The binder covers a surface made of two helical stretches and the proline-containing loop between them, on the SAV-6107-like HEPN domain-containing protein from Amycolatopsis. It is a 69-residue minibinder. All structures and binding outcomes described here come from computation, not measurement.

Target sequence: MPNMSVSERPEKSLAWNLHVELASRISAVRLGPDEGLLSEALSSLYQVFTEARRALAEHPPERSLTSDSLHQVVFRLLNDGLRPFLAKWHPLLDAHLERRPSRASQFEHERAWDQAGQLRAELAELQVLLRDATERLAELAGAGSLLMAVR

Starting binder sequence: QSASADGYPTPEDKAEMEALVKRINELIAEKEAKGGDSEELAAQIKETWLKLLKLPDNYANFKLEFPEN

Co-folded model of the target and the binder:
């Protein structure tokens, strides 16, 4: 009955599950300069925020909250990284998208946006934080990182 | 409860968040001292944690560092 997938350490399982979620979203939606849809990037980041927050709510701390704990890593990602970025850019992009002419593609409309460059620059800074948190989660799970396998 | 208009927590709000972290850690220590299986303490930890987790929803900009080991 028991196997390696059955863990007696709920925090290691939480860390691994969050690592997998973050790694898949970072790998699936990568934005470089002038690449991709900003709306898709924001949607993916919002899903990361929602899923990580739900996971924290479902797993109250069983050990003291410290600066090195799993809950700090995820709490910092949510509140230092994702929330400020999404709170700023989500409404600004939505307002721009509402102004799209019916004959313009969403891709063309997003690329013409005068704030697109600033969003992409700030997204790149956020992605550093995301990758760091994703690596820290693999370490906390006692496992190898899926980001290192994307080569 | 007064929230900052610029989306940052007030000093009072930040103190409340820090007090919640301290209370969680006190409850965890108490639960451990009692052998780790108190359902009442686990429920109090969960309740306090959910309260802490929701507080940043009131702000666009929020930072809280848990205590060092």
């Amino acid at each position: 009955m028991p196997n390696m997938s059955v863990s007696e350490r709920p925090e290691k399982s939480l860390a691994w599950n969050l690592h997998v979620e973050l790694a898949s979203r970072i790998s699936a939606v990568r934005l470089g300069p002038d690449e991709g849809l900003l709306s898709e990037a924001l949607s993916s980041l919002y899903q990361v925020f929602t899923e990580a927050r739900r996971a924290l709510a479902e797993h109250p701390p069983e050990r003291s909250l410290t600066s090195d704990s799993l809950h700090q890593v995820v709490f910092r990602l949510l509140n230092d990284g994702l929330r400020p970025f999404l709170a700023k850019w989500h409404p600004l992009l939505d307002a721009h998208l509402e102004r799209r002419p019916s004959r313009a593609s969403q891709f063309e409309h997003e690329r013409a946006w005068d704030q697109a460059g600033q969003l992409r620059a700030e997204l790149a800074e956020l992605q550093v934080l995301l990758r760091d948190a994703t690596e820290r989660l693999a370490e906390l799970a006692g496992a190898g990182s899926l980001l290192m396998a994307v080569r | 409860q007064s929230a900052s208009a610029d989306g940052y927590p007030t000093p009072e709000d930040k103190a409340e968040m820090e007090a919640l972290v301290k209370r969680i850690n006190e409850l965890i220590a108490e639960k451990e001292a009692k052998g780790g299986d108190s359902e009442e303490l686990a429920a109090q930890i969960k309740e306090t944690w959910l309260k802490l987790l929701k507080l940043p929803d009131n702000y666009a900009n929020f930072k809280l560092e848990f205590p060092e080991n």

In the starting model, V21, I24, N25 and I28 of the binder's second helix lie along target loop residues P61 to L65. Its third helix sets W49, L52 and L53 against a largely nonpolar patch that includes target L56, A57 and F75, while binder D57 pairs with target R53 and R83. In the binder's C-terminal loop, E65 pairs with target R76, and F66 rests against target L65, T66, H71, Q72 and F75. Each mutant is built from and compared with the best design so far, initially this one.

The D57P/F66I mutant is predicted to bind worse than the starting design. Proline has no charge with which to keep the salt bridges to target R53 and R83, and in a shifted pose I66 leaves the phenylalanine's site for target R53. Either loss could be responsible, as could strain from a proline in the binder's helix.

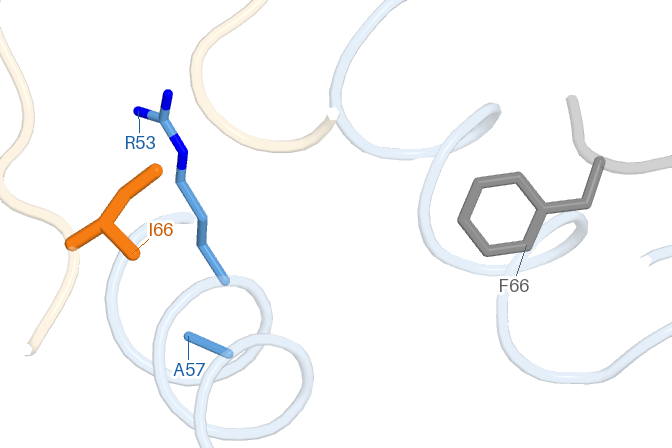
Binder F66I near target R53 and A57, with the old binder overlaid on the new pose; close-ups show the old side chain in gray, the new one in orange and target residues in blue. The close-ups each come from a single predicted structure, whose polar contacts are dashed; only those that persist from model to model count as bonds in the text.

E65W leaves predicted binding about the same and is not kept. The salt bridge to target R76 disappears, the binder shifts, and the tryptophan only grazes target Y46 and H90. That ion pair may be dispensable, although new contacts, such as binder M17 with target F75, could be compensating.

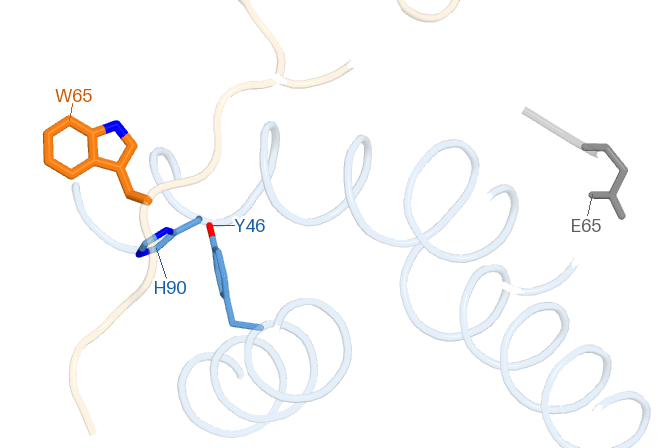
Binder E65W with target Y46 and H90, the old binder superimposed on the new pose.

Together, I28Y and L50F are predicted to impair binding severely. Y28 hydrogen-bonds to the backbone of target P61 and lies along E62 to S64, while binder F50 meets target A57 as the leucine did. The pose moves, however, separating binder W49 from target L65 and binder D57 from target R83. One or both rings may be too bulky for the original fit.

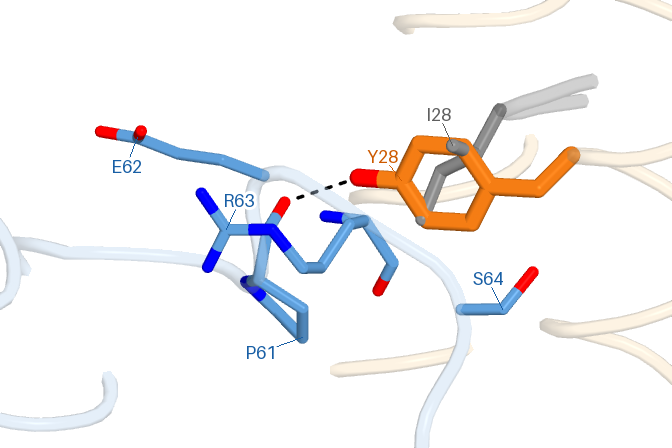
Binder I28Y beside target P61, E62, R63 and S64.

For V21Y with N25Y, the predicted effect is negative. Y21 keeps the valine's contact with target L65 and adds a hydrogen bond to target Q72. Y25 gives up the asparagine's hydrogen bond to the target L65 backbone and scarcely reaches S64. The binder also shifts, suggesting that this helix face fits the target loop better with smaller side chains at one or both positions.

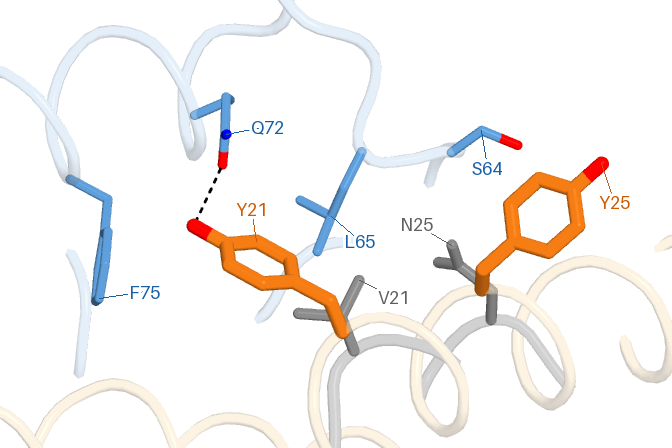
Binder V21Y and N25Y with target S64, L65, Q72 and F75.

The mutant carrying L52D and E65D scores far below the starting design. L52 lay against target F75 and E65 paired with target R76, but neither aspartate holds a steady contact, and the binder adopts a different pose. Placing a charge beside a phenyl ring is a plausible cause, though the shorter reach of D65 may contribute.

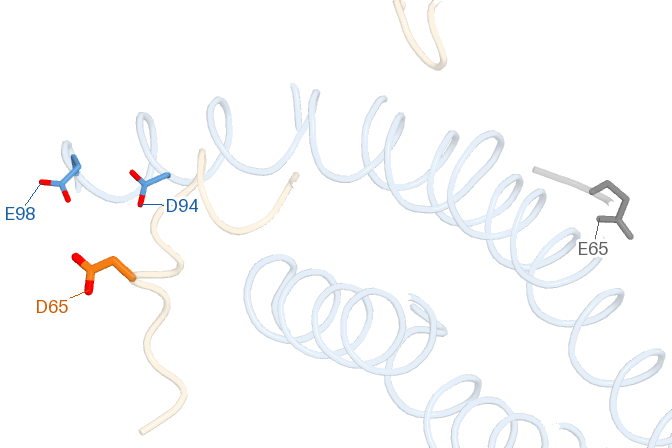
Binder E65D with target D94 and E98, the old binder overlaid on the new pose.

S4T combined with A60S is predicted to improve binding, and this mutant becomes the best design so far. Binder residue 4 has no stable contact with the target in either form, and residue 60 only brushes target R83, P84 and A87 before and after. The contacts do not explain the gain or show which substitution provides it.

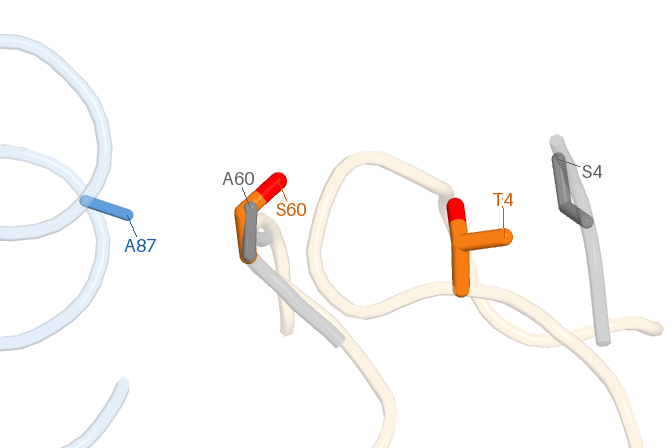
Binder A60S and S4T, shown with target A87.

On this new background, E68A makes no appreciable difference to predicted binding and is dropped. Alanine, like glutamate, makes only glancing contact with target S67, which binder E65 now also touches. The charge at position 68 appears to contribute little.

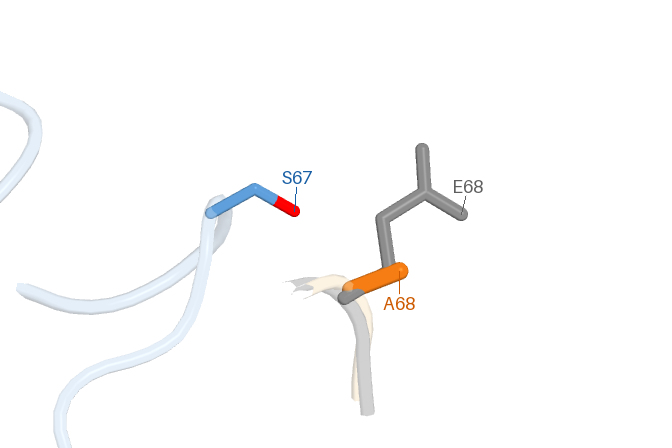
Binder E68A next to target S67.

The K46Q/P67L mutant scores about level with the best design so far, which stays in place. Q46 meets target P60 much as the lysine did. In a shifted pose, binder residue 67 trades its main-chain hydrogen bond with target S67 for nonpolar contact with target F49, so gains and losses may roughly cancel.

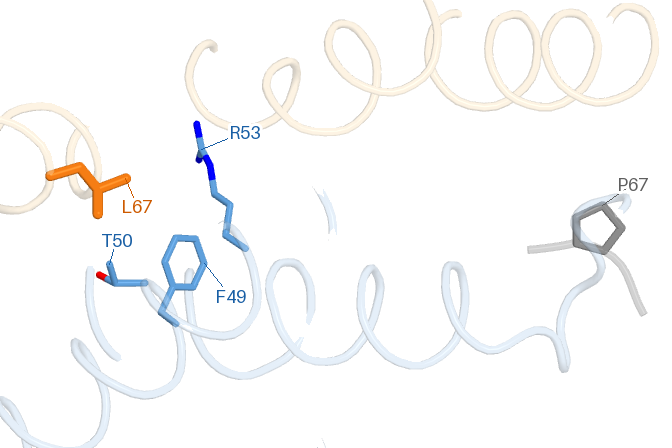
Binder P67L with target F49, T50 and R53, the old binder superimposed on the new pose.

P56N has a positive predicted effect and is carried forward with S4T and A60S. The proline simply rested against target N79, whereas the asparagine hydrogen-bonds to it and also contacts target F75. Binder W49 gains contact with target F75 and binder S60 with target R83, while binder F62 draws away from target F75 and N79. The benefit probably reflects a polar side chain finding a matching amide, and removing proline may also ease the binder's third helix.

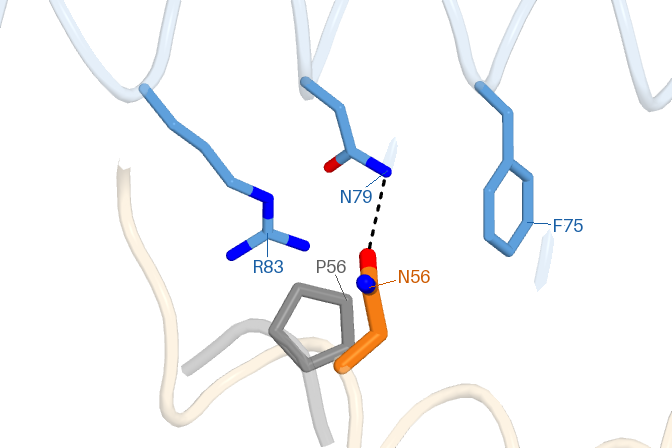
Binder P56N with target F75, N79 and R83.

With K54R and K63R, predicted binding is essentially unchanged, and neither is retained. Binder residue 54 remains at the fringe of target R53. Binder R63 adds a salt bridge to target D80, which the lysine already touched, but an ion pair that competes with water may yield little net gain.

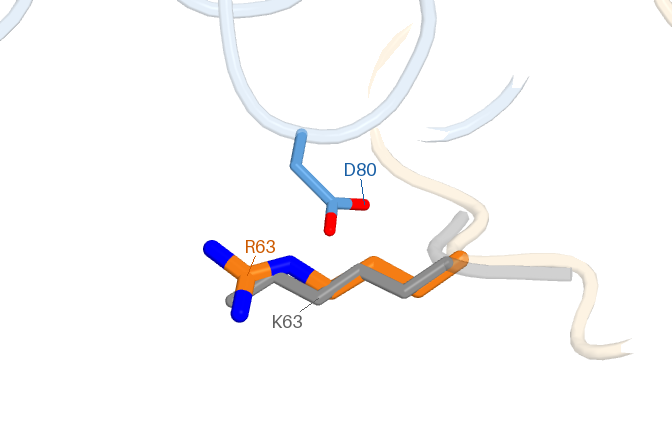
Binder K63R beside target D80.

The W49L/F66V mutant is predicted to bind far worse than the best design so far. W49 had hydrogen-bonded to the backbone of target L56 and lain against L56, P60, P61, L65, H71 and F75, while binder F66 covered the adjoining surface. The mutant cannot be placed reliably on the target, so its contacts are unknown. The smaller side chains probably leave too much of this patch unfilled, although their separate effects are unresolved.

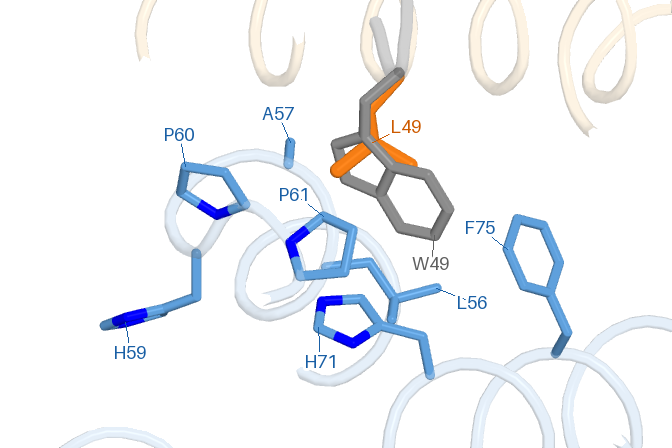
Binder W49L with target L56, A57, H59, P60, P61, H71 and F75.

K63N is neutral in the prediction and is not adopted. The asparagine touches target R76 and N79 as well as the lysine's partner, D80, while binder S60 loses contact with target R83. Position 63 of the binder seems not to need a positive charge.

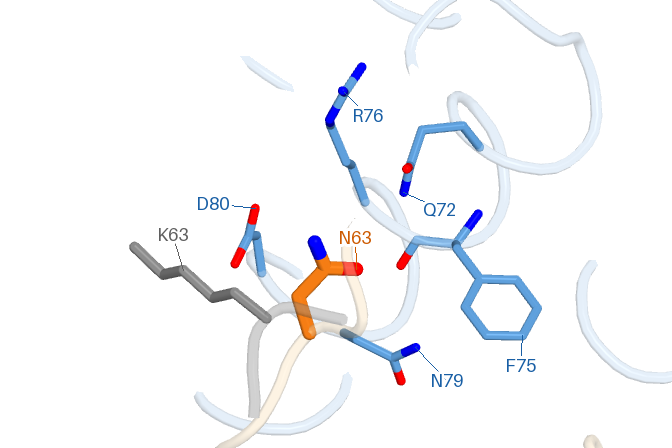
Binder K63N with target Q72, F75, R76, N79 and D80.

Pairing V21I with E32M gives a mutant that scores on a par with the best design so far and does not replace it. Isoleucine preserves the valine's contact with target L65, as expected of a similar branched side chain. Methionine loses only the glutamate's marginal contact with target E62. Elsewhere, binder L52 parts from target F75 and binder S60 from target R83 without evident net cost.

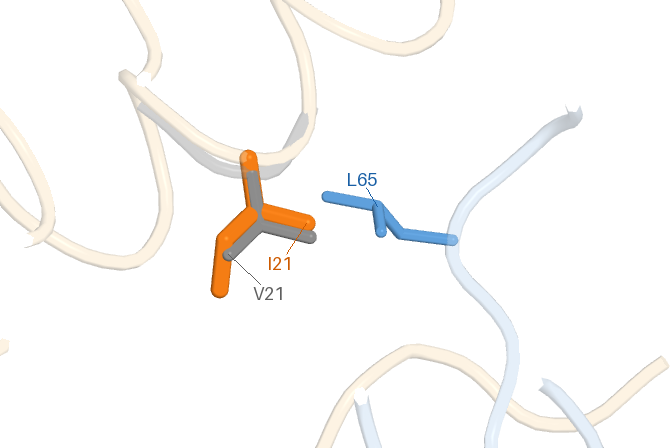
Binder V21I next to target L65.

E68D neither improves nor impairs predicted binding and is left out. The shorter acid turns a faint contact with target S67 into a hydrogen bond. Since glutamate, alanine and aspartate all fare alike, a bond this close to the binder's terminus appears to be worth little.

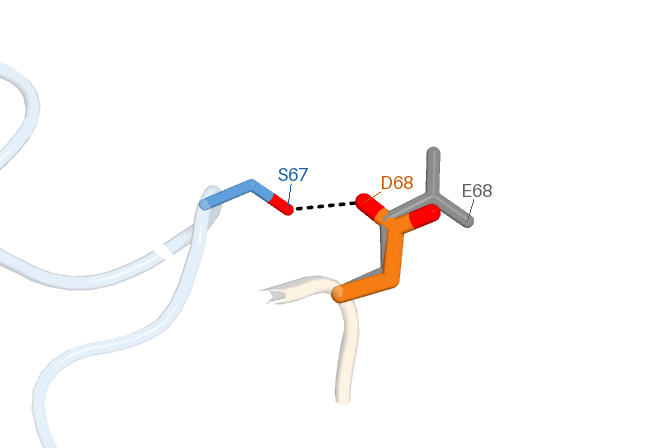
Binder E68D beside target S67.

Introducing L53S and F62Y is predicted to impair binding. L53 nestled among target R53, L56, A57 and F75, whereas serine holds none of them, and binder L52 also loses target F75. Binder residue 62 hardly reaches target N79 with either ring. The contacts therefore point to the missing leucine, although no mutant isolates it.

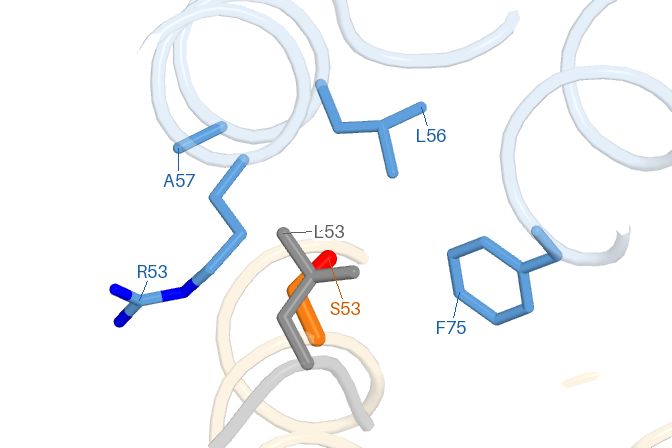
Binder L53S with target R53, L56, A57 and F75.

The predicted effect of L52K is strongly negative. The lysine still touches target F75 and adds a hydrogen bond to target Q72, but the pose shifts, so that binder W49 loses target L65 and F75 and binder L53 loses target R53. Together with the earlier mutant containing L52D, this suggests that a charge of either sign is poorly accommodated in this nonpolar part of the interface.

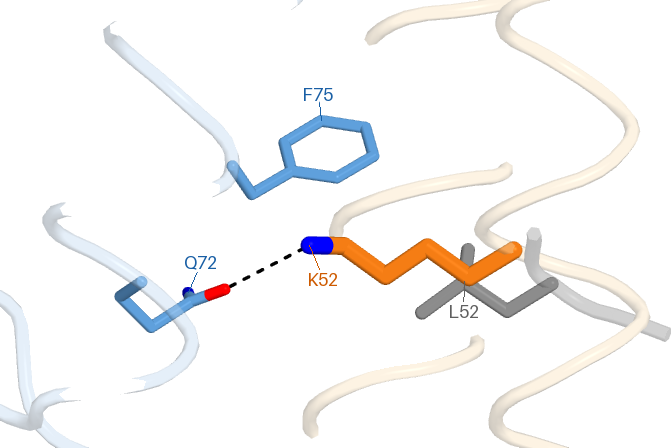
Binder L52K with target Q72 and F75.

The D37L mutant is predicted to bind about as well as the best design so far and is not kept. Neither side chain at this binder loop position engages the target steadily. Nearby, binder I24 gains target P61 and binder K31 hydrogen-bonds to the backbone of target E62, while binder I28 loses contact with that glutamate, all with no apparent net effect.

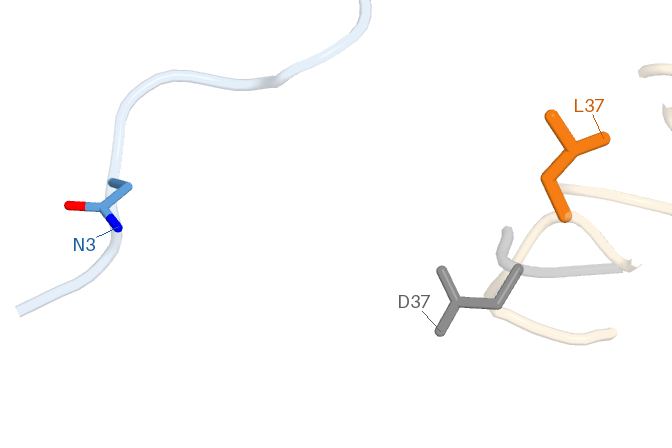
Binder D37L, shown with target N3.

The best design overall carries S4T, P56N and A60S. It is predicted to bind far better than the starting design, and its interface is modelled with confidence.

Final binder sequence: QSATADGYPTPEDKAEMEALVKRINELIAEKEAKGGDSEELAAQIKETWLKLLKLNDNYSNFKLEFPEN

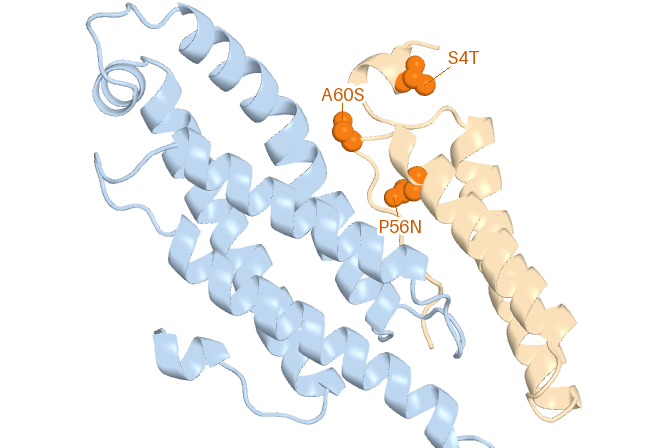
The whole final complex, with the target in pale blue, the binder in pale orange and the side chains that differ from the start as orange spheres.

For this target, the predictions favor a binder that covers the patch around target L56, L65, H71 and F75 with large nonpolar side chains: aromatic W49 and F66, and leucines at 52 and 53. Of these binder positions, only 52 is tested alone, so the case for the others rests on paired substitutions and contacts. Beside this core, the predictions favor asparagine over proline at binder position 56, where it can hydrogen-bond to target N79. They are also consistent with keeping binder D57 against target R53 and R83, and with modest side chains along the target loop, aliphatic at binder positions 21 and 28 and a hydrogen-bonding amide at 25. Binder T4 and S60 are favored as a pair, for reasons the contacts do not reveal.

The predictions disfavor a charge at binder position 52, and they disfavor the mutants that shrink the core side chains or add pairs of aromatic rings at 21 and 25 or at 28 and 50. Binder positions 37, 63 and 68 tolerate the substitutions tried, but an extra salt bridge at 63 or hydrogen bond at 68 brings no predicted gain.